Side-chain changes in a minibinder against ribosomal protein uL18

The target was large ribosomal subunit protein uL18 from candidate-phyla bacteria, or one domain of it: MQKKNKKSLNRTLRQARSRAKIFGTTERPRLSVFRSNKFTYVQLIDDSKGHTLAAASTKGEKGKKSDSAKKLGAAIAEKAKKLGVKAAVFNRSFYRYHGRVKAIAEAAREAGLKI

The starting design was a 94-residue minibinder: SEEELERAMDRVQELQEKAMEAIMDKDPDKVERMLEKIVEVIGPAFLDEMKRLIVDARAVIAAYGDDEESPEFLDLPRKLMNLYQNIMMSLAAQ

Modelled complex:
Amino acid sequence: MQKKNKKSLNRTLRQARSRAKIFGTTERPRLSVFRSNKFTYVQLIDDSKGHTLAAASTKGEKGKKSDSAKKLGAAIAEKAKKLGVKAAVFNRSFYRYHGRVKAIAEAAREAGLKI
Amino acid sequence: SEEELERAMDRVQELQEKAMEAIMDKDPDKVERMLEKIVEVIGPAFLDEMKRLIVDARAVIAAYGDDEESPEFLDLPRKLMNLYQNIMMSLAAQ
């Protein structure tokens, strides 16, 4: 097992605590990100009503993960547009704003979703 | 210790990812196995919530697994991620 950088762990824990209170509404839902080695999955969540407004995933897609993440960001933004949702609160969960997570957010912004 | 906490958080993250993959693969037995392994890591504090999620996953996958856009199916990933966030916040508070 590799050693872990103690300062990096403490920073990660502080970031997790600060992110825990992200709350989505009908007008500005929470854009929640899940990723694994197999796929990436996003949801637009209305926490005020306790349900998901839309979702999209890269499951079954082939090719580079960065390209799939960009397509995913565009797809969820298009679903938001069809629902009349113009803005979202980005929830990167415990992931760094980096790689696939960053690509999703940037692609959603380019497609017109205010994050 | 910080090392034990870090290891627990890493393990919970791994198991939660496998549980989400199992939901998308429509495999409620694997969802149950992954959540039970989380209990082994963190103890029984979230056991009741995990049991409810296991029951929900079985029922929803059986009834709505062919319709991933249904509100009922969409609630499974949301509930899992909420549970995961609550667990990680509990670990981070130690």

The site combined a target helix carrying L13 and R17, strands displaying the aromatic residues F34, F39 and Y41, and loops bearing K38, K59 and F94. The binder met it mainly through helices 1 and 4. All structures and effects on binding described here came from computation, not experiment. Each step made one mutation in the baseline, meaning the best design up to that point.

Step 1, L74->R in binder helix 4, was predicted to enhance affinity. The leucine had rested against target T52, with its backbone hydrogen-bonded to target Q43. Arginine kept these contacts, reached target A55 and hydrogen-bonded to the backbone of target T52 and L53. Binder N82 also gained a hydrogen bond to target R30, while binder M89 left target R17. A long hydrogen-bond donor probably suited the exposed backbone of this strand. The variant became the baseline.

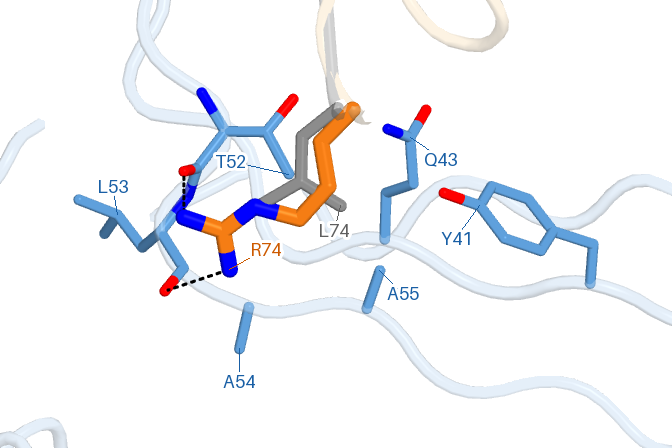
L74->R, with the old side chain in gray, the new one in orange, and target residues including Q43, T52, L53 and A55 in blue. Throughout, dashed lines are the polar contacts of just the one model drawn; the discussion ignores those that don't recur across predictions.

In step 2, the E17->D variant underperformed the baseline in modelled binding. This helix 1 glutamate had lain against target F34. Aspartate touched both F34 and S36, but binder E21 lost its packing against that serine. The charge was unchanged, so the shorter side chain may have fitted less well. E17 stayed.

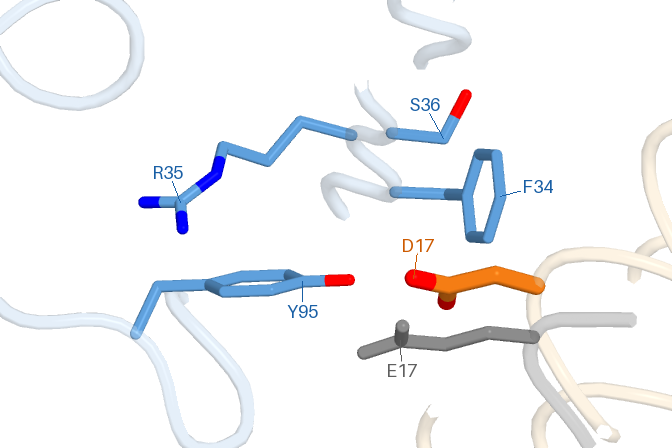
E17->D beside target F34, R35, S36 and Y95.

In step 3, the D10->Y variant was expected to lose affinity. Neither side chain made a steady target contact from this helix 1 position. Elsewhere, binder K30 approached the like-charged target K38 and binder N82 lost its bond to target R30, although binder D75 gained one to the backbone of target T52. The cost appeared indirect, and D10 was retained.

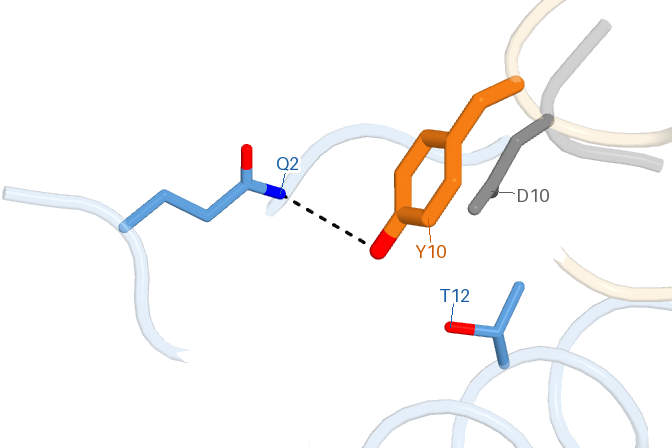
D10->Y with target Q2 and T12.

Once Q16->V was introduced in step 4, the computed interaction weakened. Glutamine, in helix 1, had only grazed target F34 and Y95, and valine grazed F34 alone. The bond from binder N82 to target R30 also disappeared. Valine is short, branched near the backbone and a modest helix former, any of which could have mattered. The mutation was dropped.

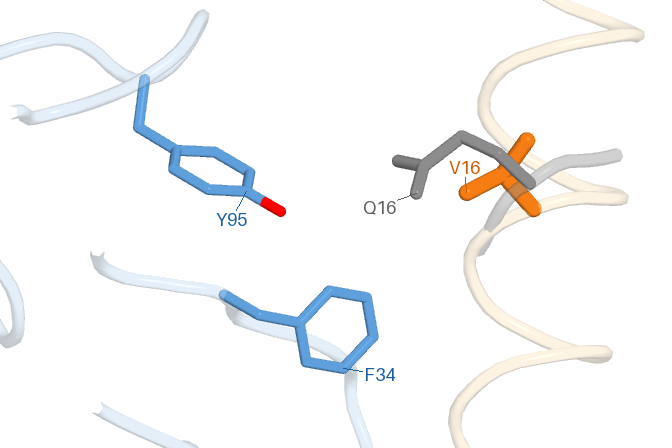
Q16->V near target F34 and Y95.

Modelling P77->V in step 5 suggested poorer binding. Proline in helix 4 had sat against target Y41. Valine kept that contact and added target Q43, while binder M81 reached target S32 and V33, and binder E6 formed a salt bridge with target K4. These added contacts did not explain the decline, and P77 remained.

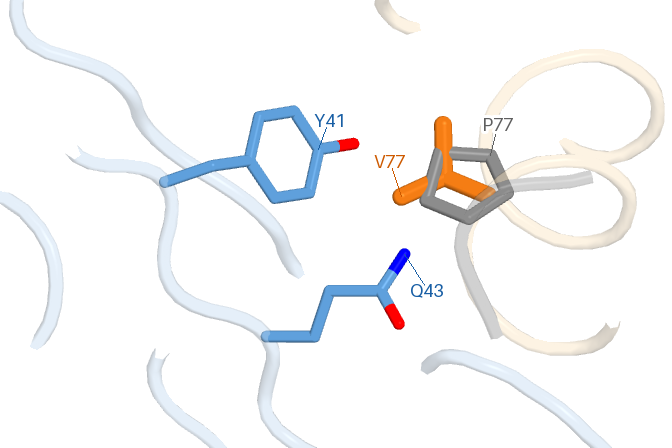
P77->V beside target Y41 and Q43.

In step 6, the E21->M variant, set against the baseline, was predicted to be a far weaker binder. From helix 1, methionine covered target S36, K38 and F39 as glutamate had, but the hydrogen bond to S36 was gone. Packing alone apparently could not replace that bond, and a negative charge near target K38 may also have been useful. E21 was kept.

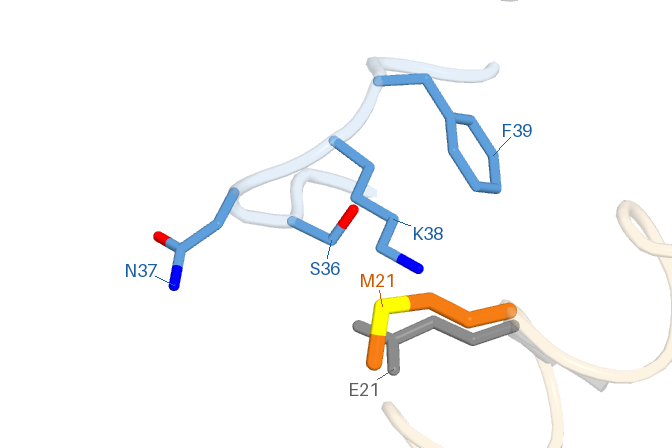
E21->M among target S36, N37, K38 and F39.

Step 7, D10->Q, was predicted to preserve affinity. Glutamine, like aspartate, found no lasting partner on the target. Binder E6 gained contacts with target T12 and L13, and binder M89 with target F94, without a net benefit. The charge at position 10 seemed dispensable, and the baseline stood.

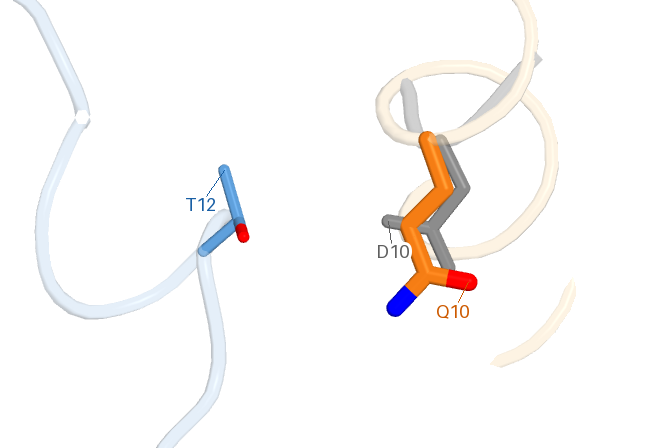
D10->Q with target T12.

In step 8, the E6->P variant fell short of the baseline in computed binding. Early in helix 1, glutamate had lain along target L9, N10 and L13 and hydrogen-bonded to the N10 backbone. Proline reached only L9, while binder M9 lost target L13 and binder N82 lost target R30. Lacking an amide hydrogen, proline may also have disturbed the helix. It was not adopted.

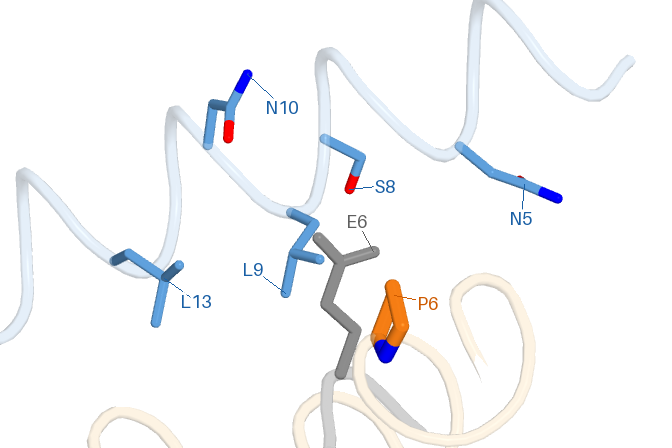
E6->P near target L9, N10 and L13.

In step 9, the M24->F variant was expected to gain affinity. Both side chains, late in helix 1, nestled against target F39, Y41 and K59, although binder E21 now lost contact with F39. Since position 24 kept the same partners, the benefit probably lay in the fit, with a rigid ring suiting aromatic neighbors better than a flexible chain. F24 joined R74 in the baseline.

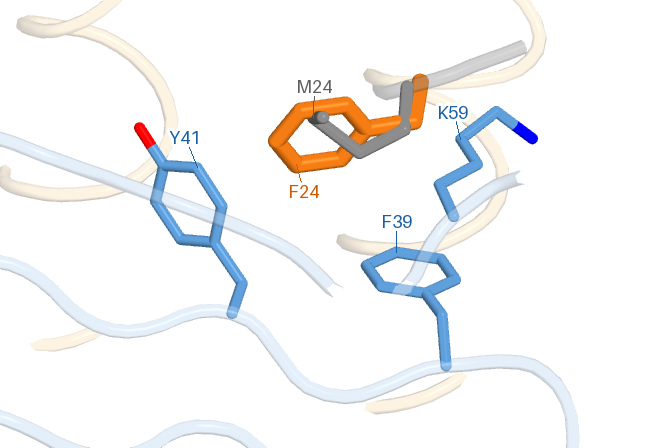
M24->F beside target F39, Y41 and K59.

Once E17->L was introduced in step 10, the modelled interaction weakened sharply. Leucine still touched target F34, but binder E2 lost its salt bridge to target R17, binder M9 left target T12, and binder F24 left target K59. Helix 4 gained some packing, which did not compensate. Together with the aspartate result, this suggested that both the length and the polarity of glutamate helped seat helix 1. E17 was retained.

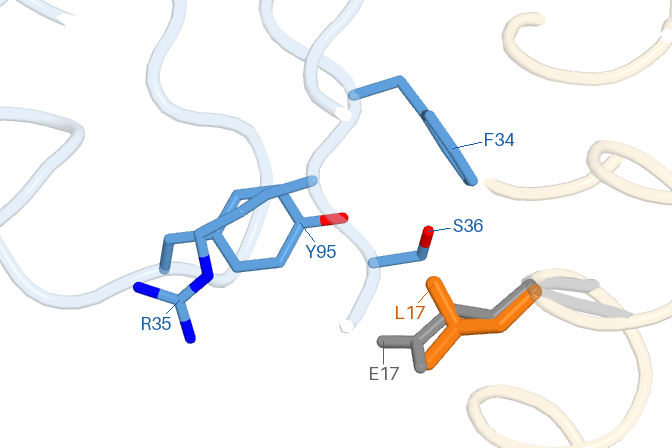
E17->L with target F34, R35, S36 and Y95.

Modelling Q13->F in step 11 suggested essentially unchanged binding. The helix 1 glutamine had brushed target T12 and Y95, whereas phenylalanine settled against Y95. Binder R78 also met target G50, and the backbone of binder Q94 bonded to target R17. The new aromatic contact brought no evident advantage, so Q13 stayed.

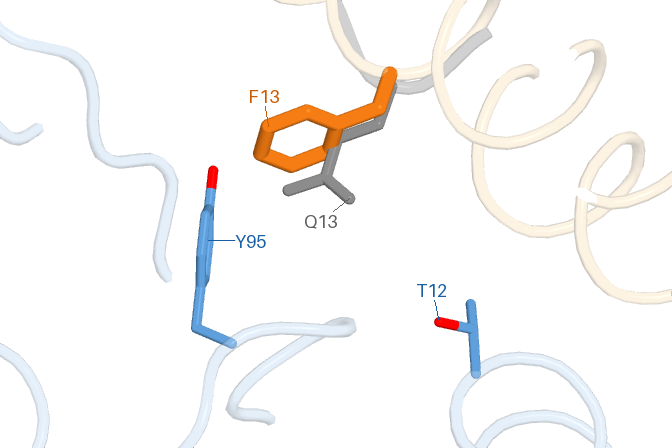
Q13->F near target T12 and Y95.

In step 12, the Q16->E variant was a weaker predicted binder than the baseline. Glutamine by now lay against target F34, and glutamate did too, but binder E2 lost its salt bridge to target R17 and binder A92 lost target A16. The side chains are similar in shape, so placing a charge against a nonpolar ring was a plausible cost. The mutation was set aside.

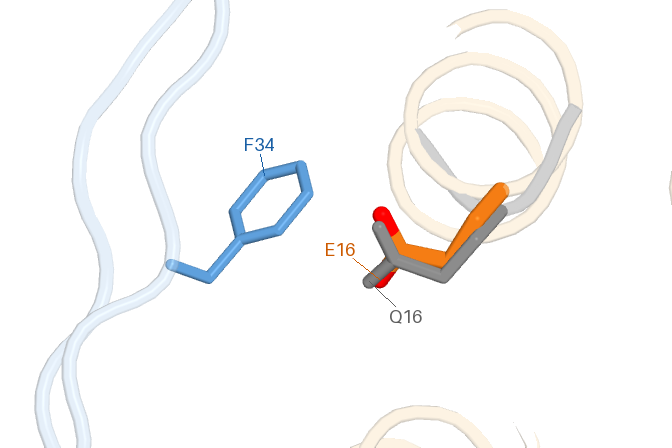
Q16->E beside target F34.

Step 13, M81->Y in helix 4, was predicted to lower affinity. Methionine had leaned on target F34. Tyrosine also reached target S32, V33 and S93 and hydrogen-bonded to the backbone of target V33 and N91. Packing shifted elsewhere, and salt bridges broke between binder E2 and target R17 and between binder E69 and target K79. The larger ring may have won local contacts by displacing the rest of the binder. M81 remained.

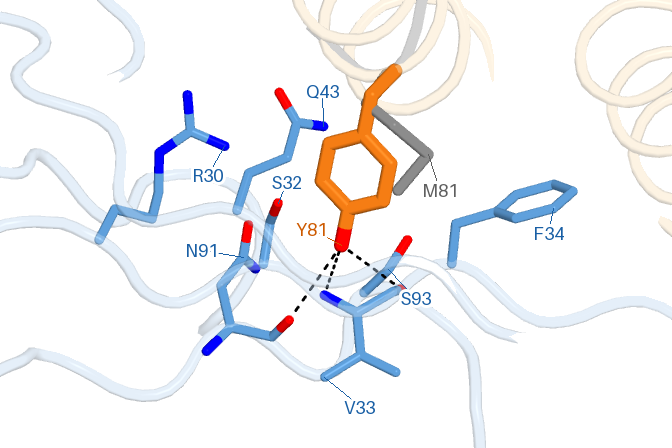
M81->Y among target S32, V33, F34, N91 and S93.

In step 14, the Q16->Y variant outperformed the baseline in modelled binding. Tyrosine kept glutamine's partner, target F34, while binder E17 gained target S36 and binder M81 gained target S32 and Y41. A broad, uncharged ring probably complemented F34 in a way that short valine and charged glutamate could not. Y16 was carried forward with F24 and R74.

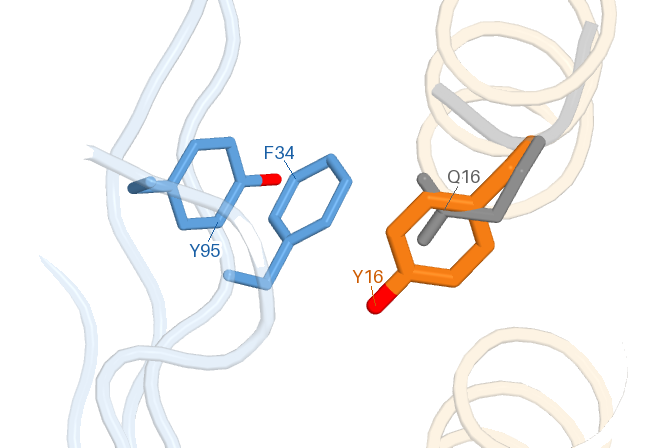
Q16->Y near target F34 and Y95.

In step 15, the D10->E variant was expected to keep the affinity of the baseline. Neither acid held a steady target contact, and nothing changed elsewhere. Position 10 thus tolerated the polar replacements tried, though not the bulky tyrosine. D10 stayed.

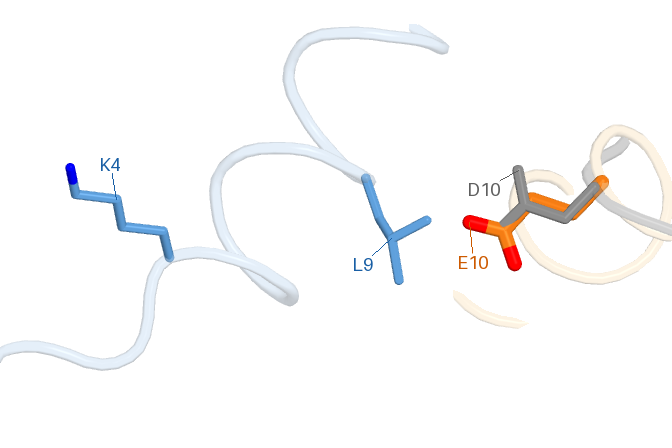
D10->E with target K4 and L9.

Once M89->E was introduced in step 16, the computed interaction persisted much as before. Methionine, late in helix 4, had rested on target F94, whereas glutamate only skimmed F94 and K21. Binder E17 also lost target S36. The methionine contact seemed to contribute little, and the new acid formed no salt bridge with the nearby lysine. The baseline was unchanged.

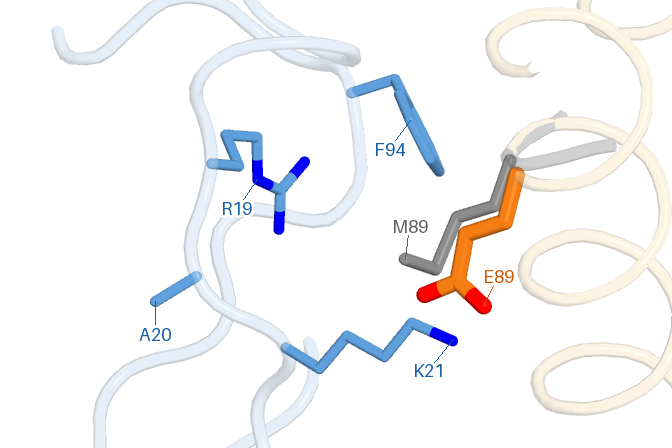
M89->E near target R19, A20, K21 and F94.

Modelling M89->I in step 17 suggested about the same binding. Isoleucine exchanged the packing against target F94 for glancing contact with target A20, K21 and F94. With both a charged and a nonpolar replacement tolerated, this position looked peripheral. M89 was kept.

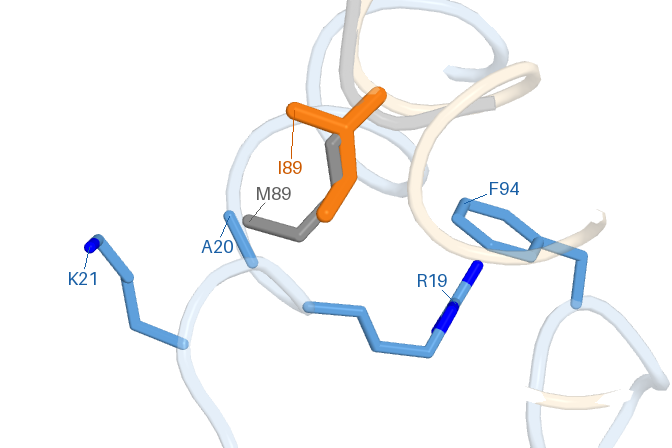
M89->I beside target R19, A20, K21 and F94.

In step 18, the R78->L variant, compared with the baseline, was predicted to be a much weaker binder. The helix 4 arginine had stretched across target I45, G50 and H51 and hydrogen-bonded to the G50 backbone. Leucine kept I45 and H51 but lost G50 entirely. Among other shifts, binder R74 traded its bond to target Q43 for bonding to T52, and binder M81 left target F34. Arginine probably anchored the helix by combining a nonpolar stem with a polar tip, and it was retained.

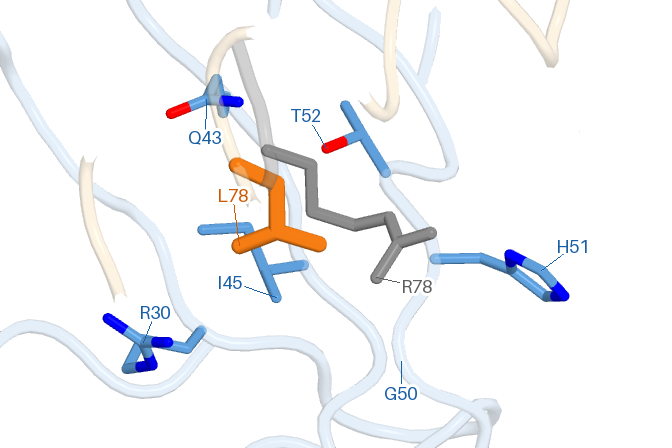
R78->L among target Q43, I45, G50, H51 and T52.

Step 19, F24->Y, was predicted to lower affinity greatly. Tyrosine still lay against target F39 and Y41 and gained a hydrogen bond to Y41, while a backbone hydrogen bond replaced its packing against target K59. However, binder P77 and M81 both lost target Y41, and binder R74 lost its bond to target Q43. Accommodating the hydroxyl may have loosened helix 4 from the strands. F24 stayed.

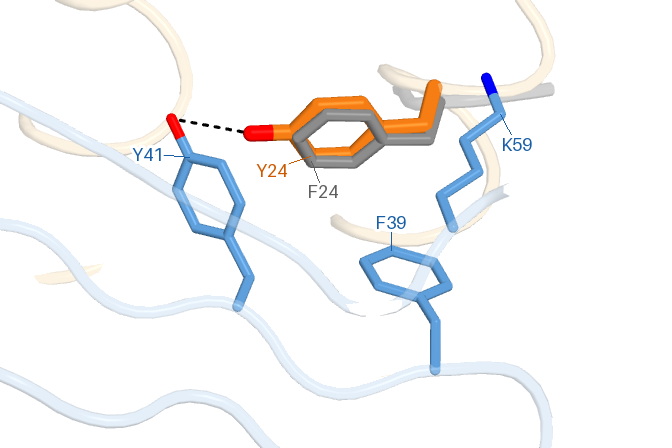
F24->Y with target F39, Y41 and K59.

The best design combined L74->R, M24->F and Q16->Y. Its predicted binding was far better than that of the start, and its interface was modelled with confidence. Its sequence was: SEEELERAMDRVQELYEKAMEAIFDKDPDKVERMLEKIVEVIGPAFLDEMKRLIVDARAVIAAYGDDEESPEFRDLPRKLMNLYQNIMMSLAAQ

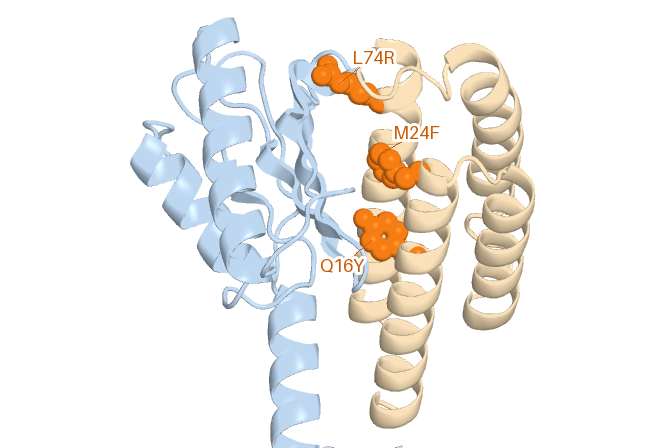
The final complex, with the target in pale blue, the binder in pale orange, and the changed side chains Y16, F24 and R74 as orange spheres.

Overall, the predictions favored a binder that met the target's aromatic residues with rings and secured the surroundings with long polar side chains. In binder helix 1, that meant tyrosine at 16 against target F34, phenylalanine at 24 against target F39 and Y41, and glutamates at 17 and 21, the latter hydrogen-bonded to target S36. In binder helix 4, it meant arginines at 74 and 78 along the target strand from G50 to A55, proline at 77 against target Y41, and flexible methionine at 81. Binder positions 13 and 89 tolerated the changes tried, and position 10 tolerated glutamine or glutamate.

The predictions most strongly disfavored nonpolar replacements for binder E17, E21 or R78, and a hydroxyl on the ring at 24. They also argued against proline at 6, tyrosine at 10 or 81, valine or glutamate at 16, aspartate at 17 and valine at 77. Extra contacts at the mutated residue were an unreliable guide, particularly when contacts elsewhere in the interface were lost.